# Mutating a nanobody against an archaeal clan AA aspartic protease

How can a binder cover greasy side chains while satisfying the charges and backbone groups beside them? That is the problem posed by this site on an archaeal clan AA aspartic protease, where hydrophobic loop residues adjoin strands bearing both acids and bases. Every structure and binding effect described here comes from computation, not experiment.

Target sequence: MNPYFLDDIPVLEVIIKNPVMNKVFPSEGTVIAILDTGFEGFLLIPEDVFKQLSFDELSLEQRELILANSLSIRSTGTFGEVVIPSLKNRFDGFIETIKGIEEIVVGTELIEKLRLTLDYCTRRIEVKSCKEV

Starting nanobody: QVQLQESGGGLVQPGGSLRLSCIASGRTEDILAIGWFRQVPGKERTFVSGILWSIDPTYYVNSVKGRFTISRDRAKNTVYLQMNSLKPEDTAVYYCAARDEDTDEYYWGQGTQVTVSS

Computed backbone of the complex, before any changes:
Amino acid sequence: MNPYFLDDIPVLEVIIKNPVMNKVFPSEGTVIAILDTGFEGFLLIPEDVFKQLSFDELSLEQRELILANSLSIRSTGTFGEVVIPSLKNRFDGFIETIKGIEEIVVGTELIEKLRLTLDYCTRRIEVKSCKEV
Amino acid sequence: QVQLQESGGGLVQPGGSLRLSCIASGRTEDILAIGWFRQVPGKERTFVSGILWSIDPTYYVNSVKGRFTISRDRAKNTVYLQMNSLKPEDTAVYYCAARDEDTDEYYWGQGTQVTVSS
């Protein structure tokens, strides 16, 4: 499924994996992730998704996330995989969670590995892997 | 297509050390991750530690972090698990497992027994 706008929000369909414990979310199909150039990480996921992937069983690291009002909050995470079926490609990066997050969010650490075009005039999104230039 | 051969298990006193080895052969260029799982009789295998083949991240469950160290020697297609400060609860059969790029399934070794007993 190609990327698209959902209520003016650019979204991407992804599959999330814990590569060392062979855990996958969702169990079937894909899940919607918000493309957010304001998130300076790789992937932010809800706590229940983090637990379903068994990331909470691993030794974890913390990062500091800066909120819009210059306050900070600590995230907890570890490395994992994101599969983007529309690109037929996968990416490795730091997958993290914070309390109260209900959305899956793709940040600049993943976006920087892509050629991304957001055309609000035509409501079209084009995504290509930099690897297939 | 990937074959795994474990070694290094045995009997050790609490607080002792063992080093497990896992040699991979066959189509090793497709390996994505190699790790160690352990199994106590009557229970399912559980993850212990893992390493990605092409990049540096290593993984540990909380109960072994700081006591166990995973490493690899790519020239020998070998993964090591250095197990220090062993406890009776570490007693299990330890399996090496590899996952390739094309499947979500593991290739498994035959297992090696680790027994920690006073």

Numbering runs sequentially along each chain, not by an antibody scheme. All mutations are in the nanobody, and each design is built on, and compared with, the best design so far.

## Ala33Ser and Arg99Ile

Ala33 in CDR1 has no steady contact. Arg99 in CDR3 hydrogen-bonds to the target's Pro19 backbone and touches Asn22, but lies near positively charged Lys17. Do these mutations weaken or strengthen binding?

Prediction: They strengthen it greatly, and both are carried forward. Ser33 now bonds to the target's Pro19 backbone, and both new residues pack against Val20. Relief of charge repulsion probably helps, though neither mutation can be credited alone.

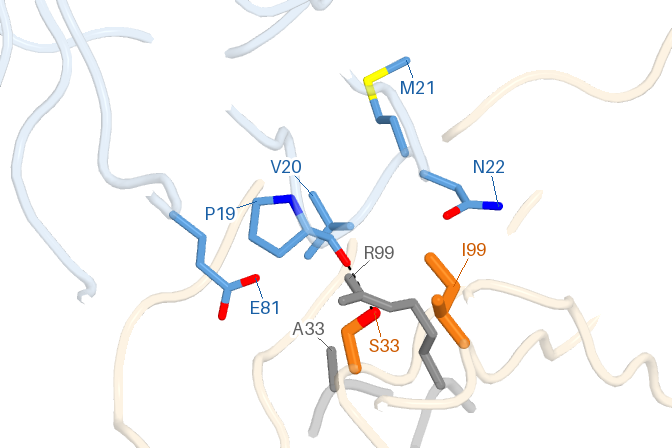
Arg99Ile and Ala33Ser, with old side chains gray, new ones orange, and target residues, including Pro19, Val20 and Asn22, blue. The close-ups each come from a single predicted structure, whose polar contacts are dashed; some don't hold up in repeat predictions, and the text doesn't count them.

## Ile99Arg and Tyr106Ile

Ile99 covers the target's Val20 and Asn22, while Tyr106 in CDR3 bonds to the Met21 backbone and touches Asn22. Might this variant bind more poorly?

Prediction: Yes, far poorer binding is expected. Arginine again sits near the target's Lys17 and leaves Val20, while Ile106 loses the backbone bond. The returning repulsion is a likely contributor.

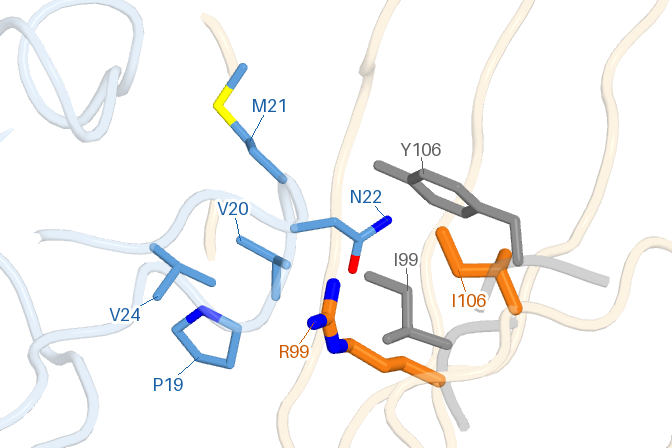
Ile99Arg and Tyr106Ile beside target Val20, Met21 and Asn22.

## Leu32Ile, Leu52Phe, Tyr59Arg and Ile99Gln

Both leucines touch the target's Pro19, and Ile99 covers Val20. Tyr59 in CDR2 lies against Val20, Leu58 and Phe79, bonding to the Phe79 backbone. Is binding gained or reduced?

Prediction: Sharply reduced, with no reliable pose from which to read contacts. Polar side chains at 59 and 99 may suit this greasy patch badly.

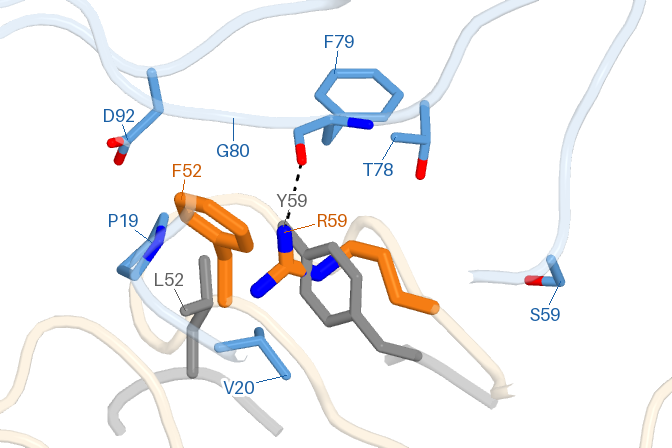
Tyr59Arg and Leu52Phe near target Pro19, Val20 and Phe79.

## Ser33Ala, Ile99Leu, Glu101Arg and Tyr106Met

Ser33 and Tyr106 bond to the target's loop backbone, Ile99 covers Val20, and the backbone of Glu101 in CDR3 bonds to Arg90. Does this set weaken or strengthen binding?

Prediction: It weakens it greatly. Both loop bonds vanish, and Leu99 shifts from the target's Val20 to Pro19. Arg101 pairs with Glu81 but sits near Arg90's like charge, and the salt bridge apparently cannot offset the losses.

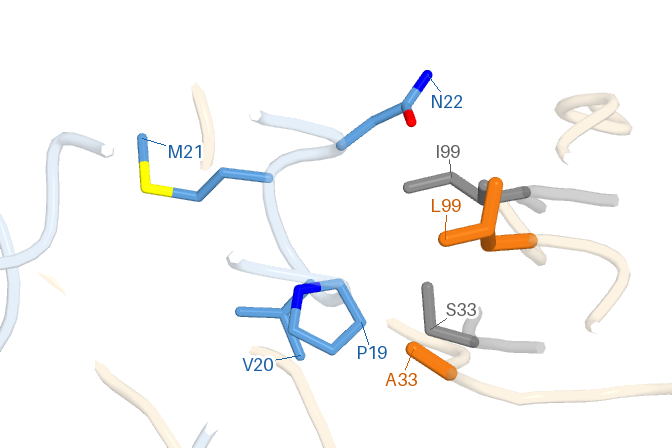
Ile99Leu and Ser33Ala against the target loop from Pro19 to Asn22.

## Tyr59Phe, Glu101Ser, Asp104Tyr and Tyr106Phe

Tyr59, Glu101 and Tyr106 hydrogen-bond to the target's Phe79, Arg90 and Met21 respectively, and Asp104 in CDR3 forms a salt bridge with Lys17. Should this variant bind more poorly?

Prediction: No; binding should be similar, and the mutations are not kept. The phenylalanines lose their hydrogen bonds but still pack, and Ser101 retains the backbone bond. Tyr104 spreads over the target's Lys17, Asn18, Pro19, Asn22 and Val24 and bonds to Glu81, perhaps compensating.

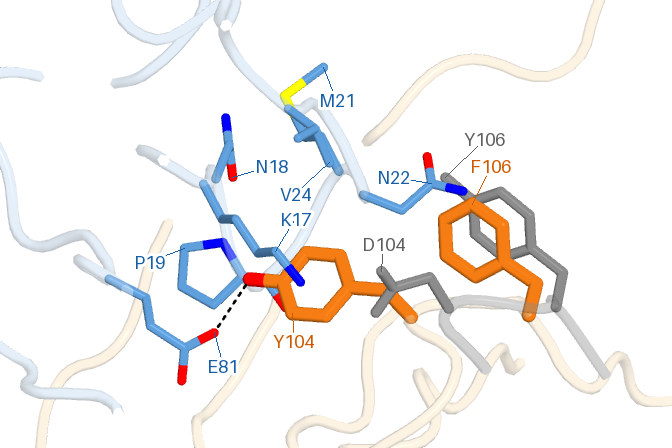
Asp104Tyr and Tyr106Phe near target Lys17, Met21, Asn22 and Glu81.

## Glu29Asp, Leu32Tyr, Leu52Phe and Pro57Ala

Glu29 has no steady contact, the leucines touch the target's Pro19, and Pro57 in CDR2 rests on Phe79. Is binding gained or reduced?

Prediction: Reduced. Both new rings reach the target's Phe79, while Asp29 and Ala57 have no steady partner. Ser33 loses its hold on Pro19 and Val20, suggesting that the added bulk displaces the nanobody.

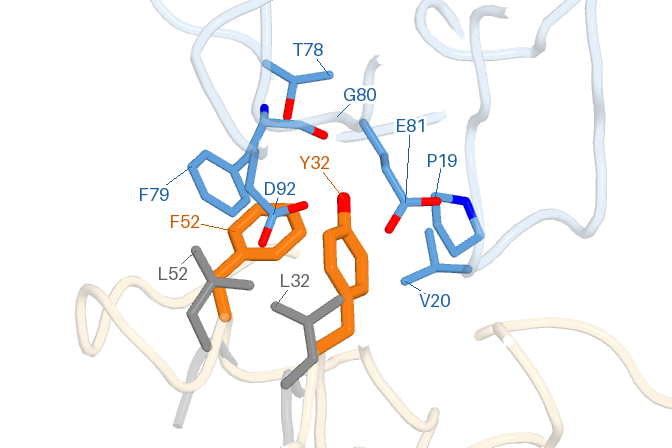
Leu32Tyr and Leu52Phe near target Pro19, Phe79 and Asp92, with the old binder laid onto the new pose.

## Ile51Thr, Leu52Val, Ile55Val and Ile99Thr

In CDR2, Ile51 grazes the target's Val20, Leu52 touches Pro19 and Ile55 touches Asp92; Ile99 covers Val20 and Asn22. Do smaller side chains weaken or strengthen binding?

Prediction: They weaken it greatly. The CDR2 contacts persist, but Thr99 no longer reaches the target's Val20, and Asp104 loses its salt bridge. Thinner hydrophobic cover is a plausible cause.

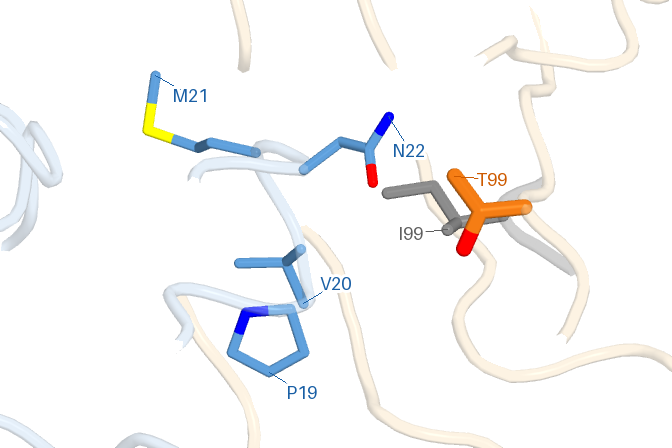
Ile99Thr beside target Val20 and Asn22.

## Glu101Ile and Tyr106Arg

Glu101 bonds to the target's Arg90, and Tyr106 to the Met21 backbone. Might this variant bind more poorly?

Prediction: No; binding should be comparable, and the pair is not kept. Ile101 only brushes the target's Arg90, but Arg106 preserves the Met21 bond, suggesting that another long hydrogen-bond donor can stand in for tyrosine.

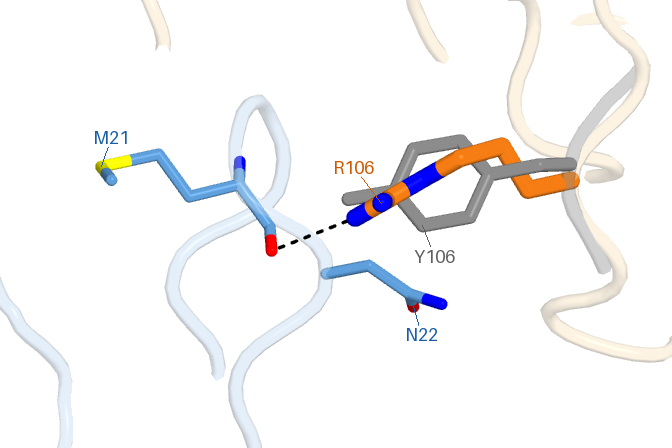
Tyr106Arg beside target Met21 and Asn22.

## Leu52Glu, Ile55Val, Ile99Leu and Tyr106Gly

The original residues touch the target's Pro19, Asp92, Val20 and Asn22 respectively. Is binding gained or reduced?

Prediction: Heavily reduced, and the pose is too uncertain to interpret. Glycine removes a whole contacting side chain, and glutamate brings charge to a hydrophobic contact; either could hurt.

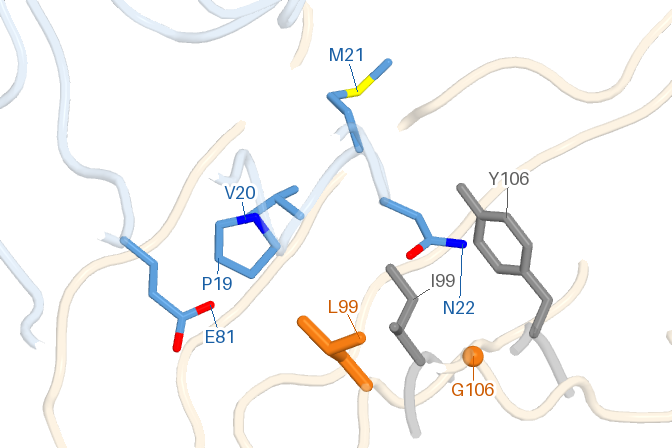
Ile99Leu and Tyr106Gly by the target loop from Pro19 to Asn22.

## Leu32Val and Glu101Tyr

Leu32 touches the target's Pro19, and Glu101 bonds through its backbone to Arg90. Does this pair weaken or strengthen binding?

Prediction: Neither; it holds steady, and the pair is not adopted. Val32 makes only glancing contacts, while Tyr101 keeps the bond and leans on the target's Arg90. A small loss and gain may cancel.

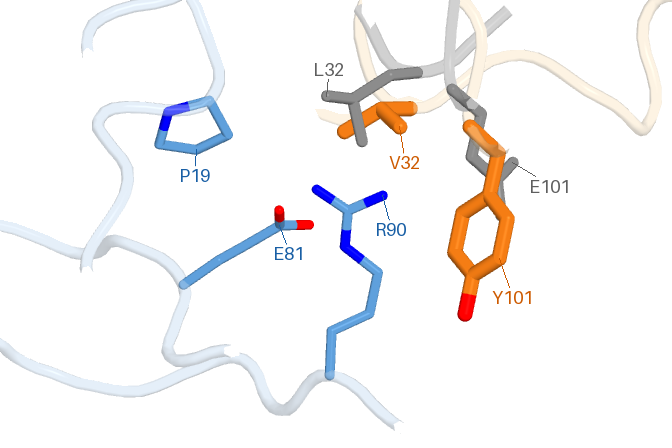
Leu32Val and Glu101Tyr near target Pro19, Glu81 and Arg90.

## Ser33Asp, Ile99Leu, Glu101Asp and Tyr106Arg

Ser33, Ile99 and Tyr106 grip the target's loop from Pro19 to Asn22, and Glu101 meets Arg90. Should this variant bind more poorly?

Prediction: Yes, much poorer binding is expected, and no dependable pose emerges. Charged aspartate cannot normally donate serine's hydrogen bond, though Ile99Leu is also suspect.

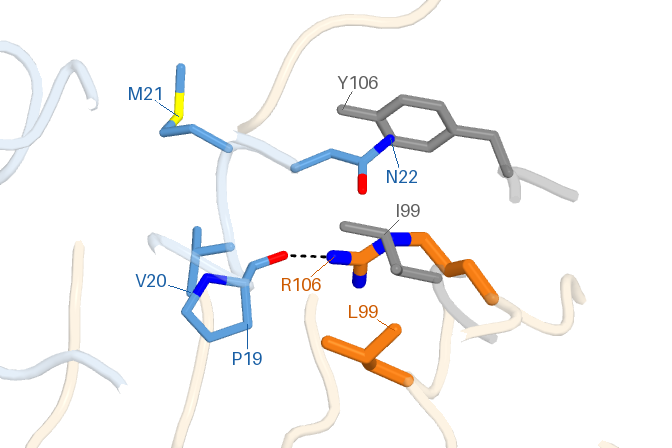
Ile99Leu and Tyr106Arg near target Val20, Met21 and Asn22.

## Ser33Val

Ser33 bonds to the target's Pro19 backbone and touches Val20. Is binding gained or reduced with valine?

Prediction: Greatly reduced. Val33 touches both target residues but cannot make the bond, and Leu32, Tyr59 and Ile99 each lose packing. The spot seems to need a small hydrogen-bond donor.

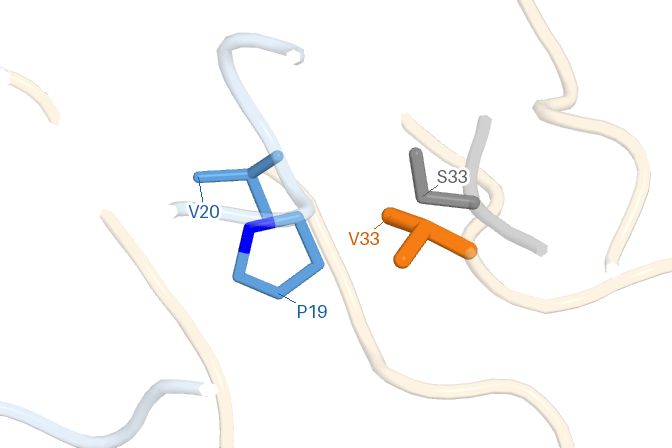
Ser33Val against target Pro19 and Val20.

## Tyr59Val

Tyr59 spans the target's Val20, Leu58 and Phe79. Does valine weaken or strengthen binding?

Prediction: It weakens it greatly. Val59 keeps the target's Val20 and Leu58 but loses Phe79 entirely. Since phenylalanine was tolerated alongside other mutations, the ring probably matters more than the hydroxyl.

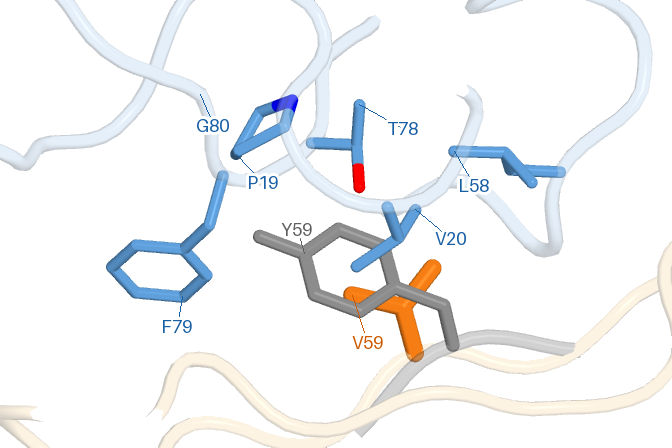
Tyr59Val among target Val20, Leu58 and Phe79.

## Gly50Val and Asp104Tyr

Gly50 in CDR2 just skims the target's Val20, while Asp104 pairs with Lys17. Might this variant bind more poorly?

Prediction: Yes, far poorer binding is expected, with no trustworthy pose. Asp104Tyr was tolerated in another combination, so crowding by Val50 is the likelier cause.

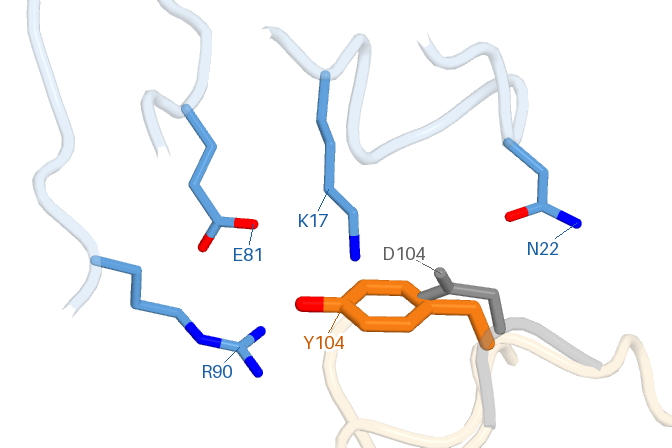
Asp104Tyr near target Lys17, Asn22 and Glu81, with the variant laid onto the earlier design's pose.

## Pro57Ala

Pro57 rests on the target's Phe79. Is binding gained or reduced with alanine alone?

Prediction: Gained, and the mutation is carried forward. Ala57 keeps that contact, the nanobody's Ile55 joins it, and Leu52 and Ser54 now meet the target's Asp92. Removing proline's rigid ring may let CDR2 settle closer, a benefit not seen in the earlier combination.

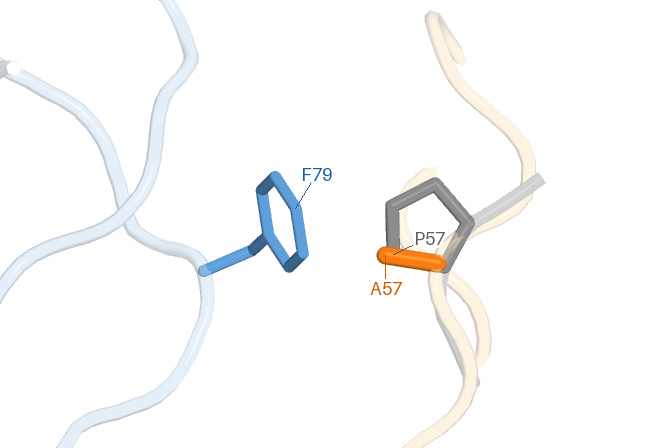
Pro57Ala against target Phe79.

## Asp30Ile, Leu32Lys, Trp53Val and Glu101Ile

Asp30 and Trp53 have no steady contacts, Leu32 touches the target's Pro19, and Glu101 bonds to Arg90. Does this set weaken or strengthen binding?

Prediction: It strengthens it, and all four are kept. Lys32 retains the target's Pro19 and forms a salt bridge with Glu81, despite nearby Lys17 and Arg90. Ile101 packs against Arg90, while Ile30 and Val53 remain unengaged. The salt bridge may help, but its share is not isolated.

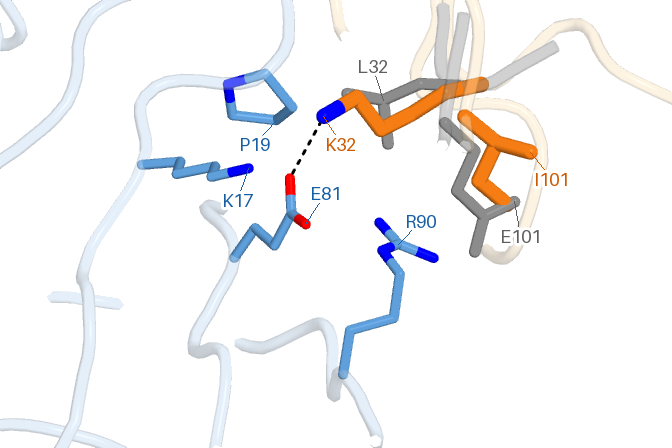
Leu32Lys and Glu101Ile near target Lys17, Pro19, Glu81 and Arg90.

## Tyr59Phe, Ile99Met, Ile101Tyr and Asp104Arg

Tyr59 bonds to the target's Phe79 backbone, Ile99 covers Val20, Ile101 touches Arg90 and Asp104 pairs with Lys17. Should this variant bind more poorly?

Prediction: Yes, poorer binding is expected. Phe59 loses its hydrogen bond and Met99 leaves the target's Val20, although Tyr101 gains a backbone bond to Arg90. Arg104 turns attraction to Lys17 into repulsion, which probably contributes.

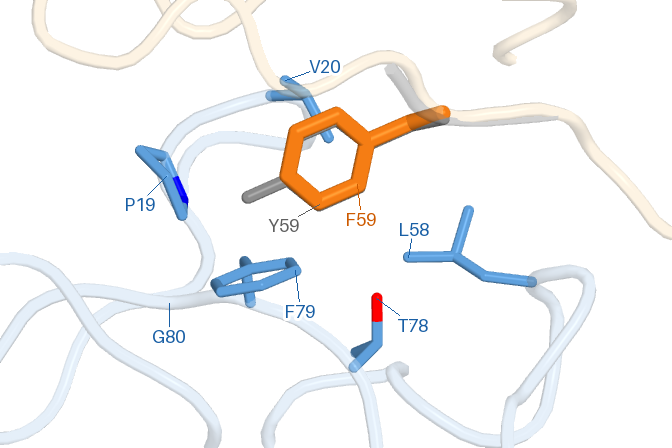
Tyr59Phe among target Val20, Leu58 and Phe79.

## Ser33Arg and Leu52Tyr

Ser33 holds the target's Pro19 and Val20, and Leu52 touches Pro19 and Asp92. Is binding gained or reduced?

Prediction: Strongly reduced. Arg33 pairs with the target's Glu81 but loses the backbone bond, and Tyr52 moves from Pro19 toward Phe79 and Gly80. The larger side chains appear to push the nanobody out of place.

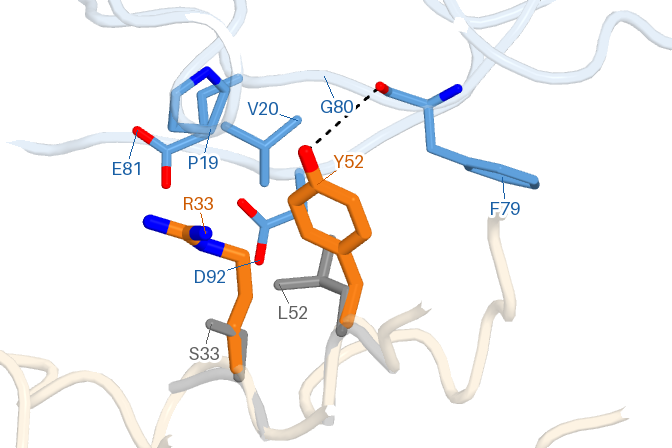
Leu52Tyr and Ser33Arg near target Pro19, Phe79 and Glu81, with the old binder laid onto the new pose.

## The best design overall

The best design combines Asp30Ile, Leu32Lys, Ala33Ser, Trp53Val, Pro57Ala, Arg99Ile and Glu101Ile. It is predicted to bind far better than the starting nanobody, with a confidently modelled interface.

Final nanobody: QVQLQESGGGLVQPGGSLRLSCIASGRTEIIKSIGWFRQVPGKERTFVSGILVSIDATYYVNSVKGRFTISRDRAKNTVYLQMNSLKPEDTAVYYCAAIDIDTDEYYWGQGTQVTVSS

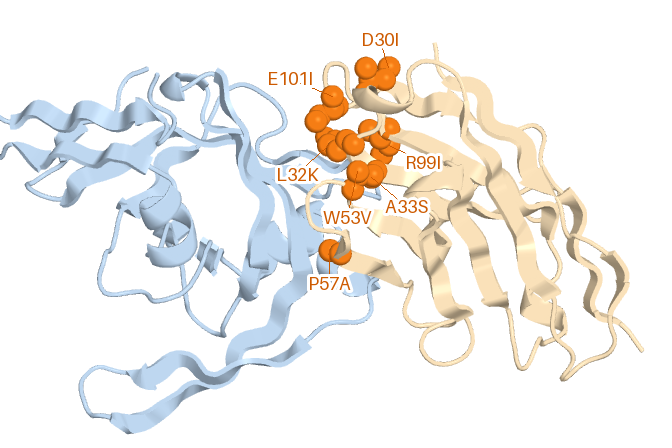
The whole final complex, with the target pale blue, the binder pale orange, and side chains that differ from the start as orange spheres.

## What this target wants from a binder

The predictions favor a close grip on the target's loop from Pro19 to Asn22. On the nanobody, that means a small hydrogen-bond donor, serine, at 33, isoleucine at 99 to cover target Val20, and an aromatic ring at 59 to reach target Phe79. Every design replacing Ile99 fared worse, although always with other mutations present. Framework Phe47, never varied, adds hydrophobic cover.

Around this core, they favor leucine at 52, alanine at 57, and a ring or long donor at 106. Position 101 tolerates varied side chains. Lys32 and Asp104 complement the target's Glu81 and Lys17, though neither salt bridge is shown to be essential.

The predictions argue against arginine at 99 or 104, bulk at 33, 50 or 52, and trading the hydrogen bond to the target's Pro19 backbone for a salt bridge elsewhere.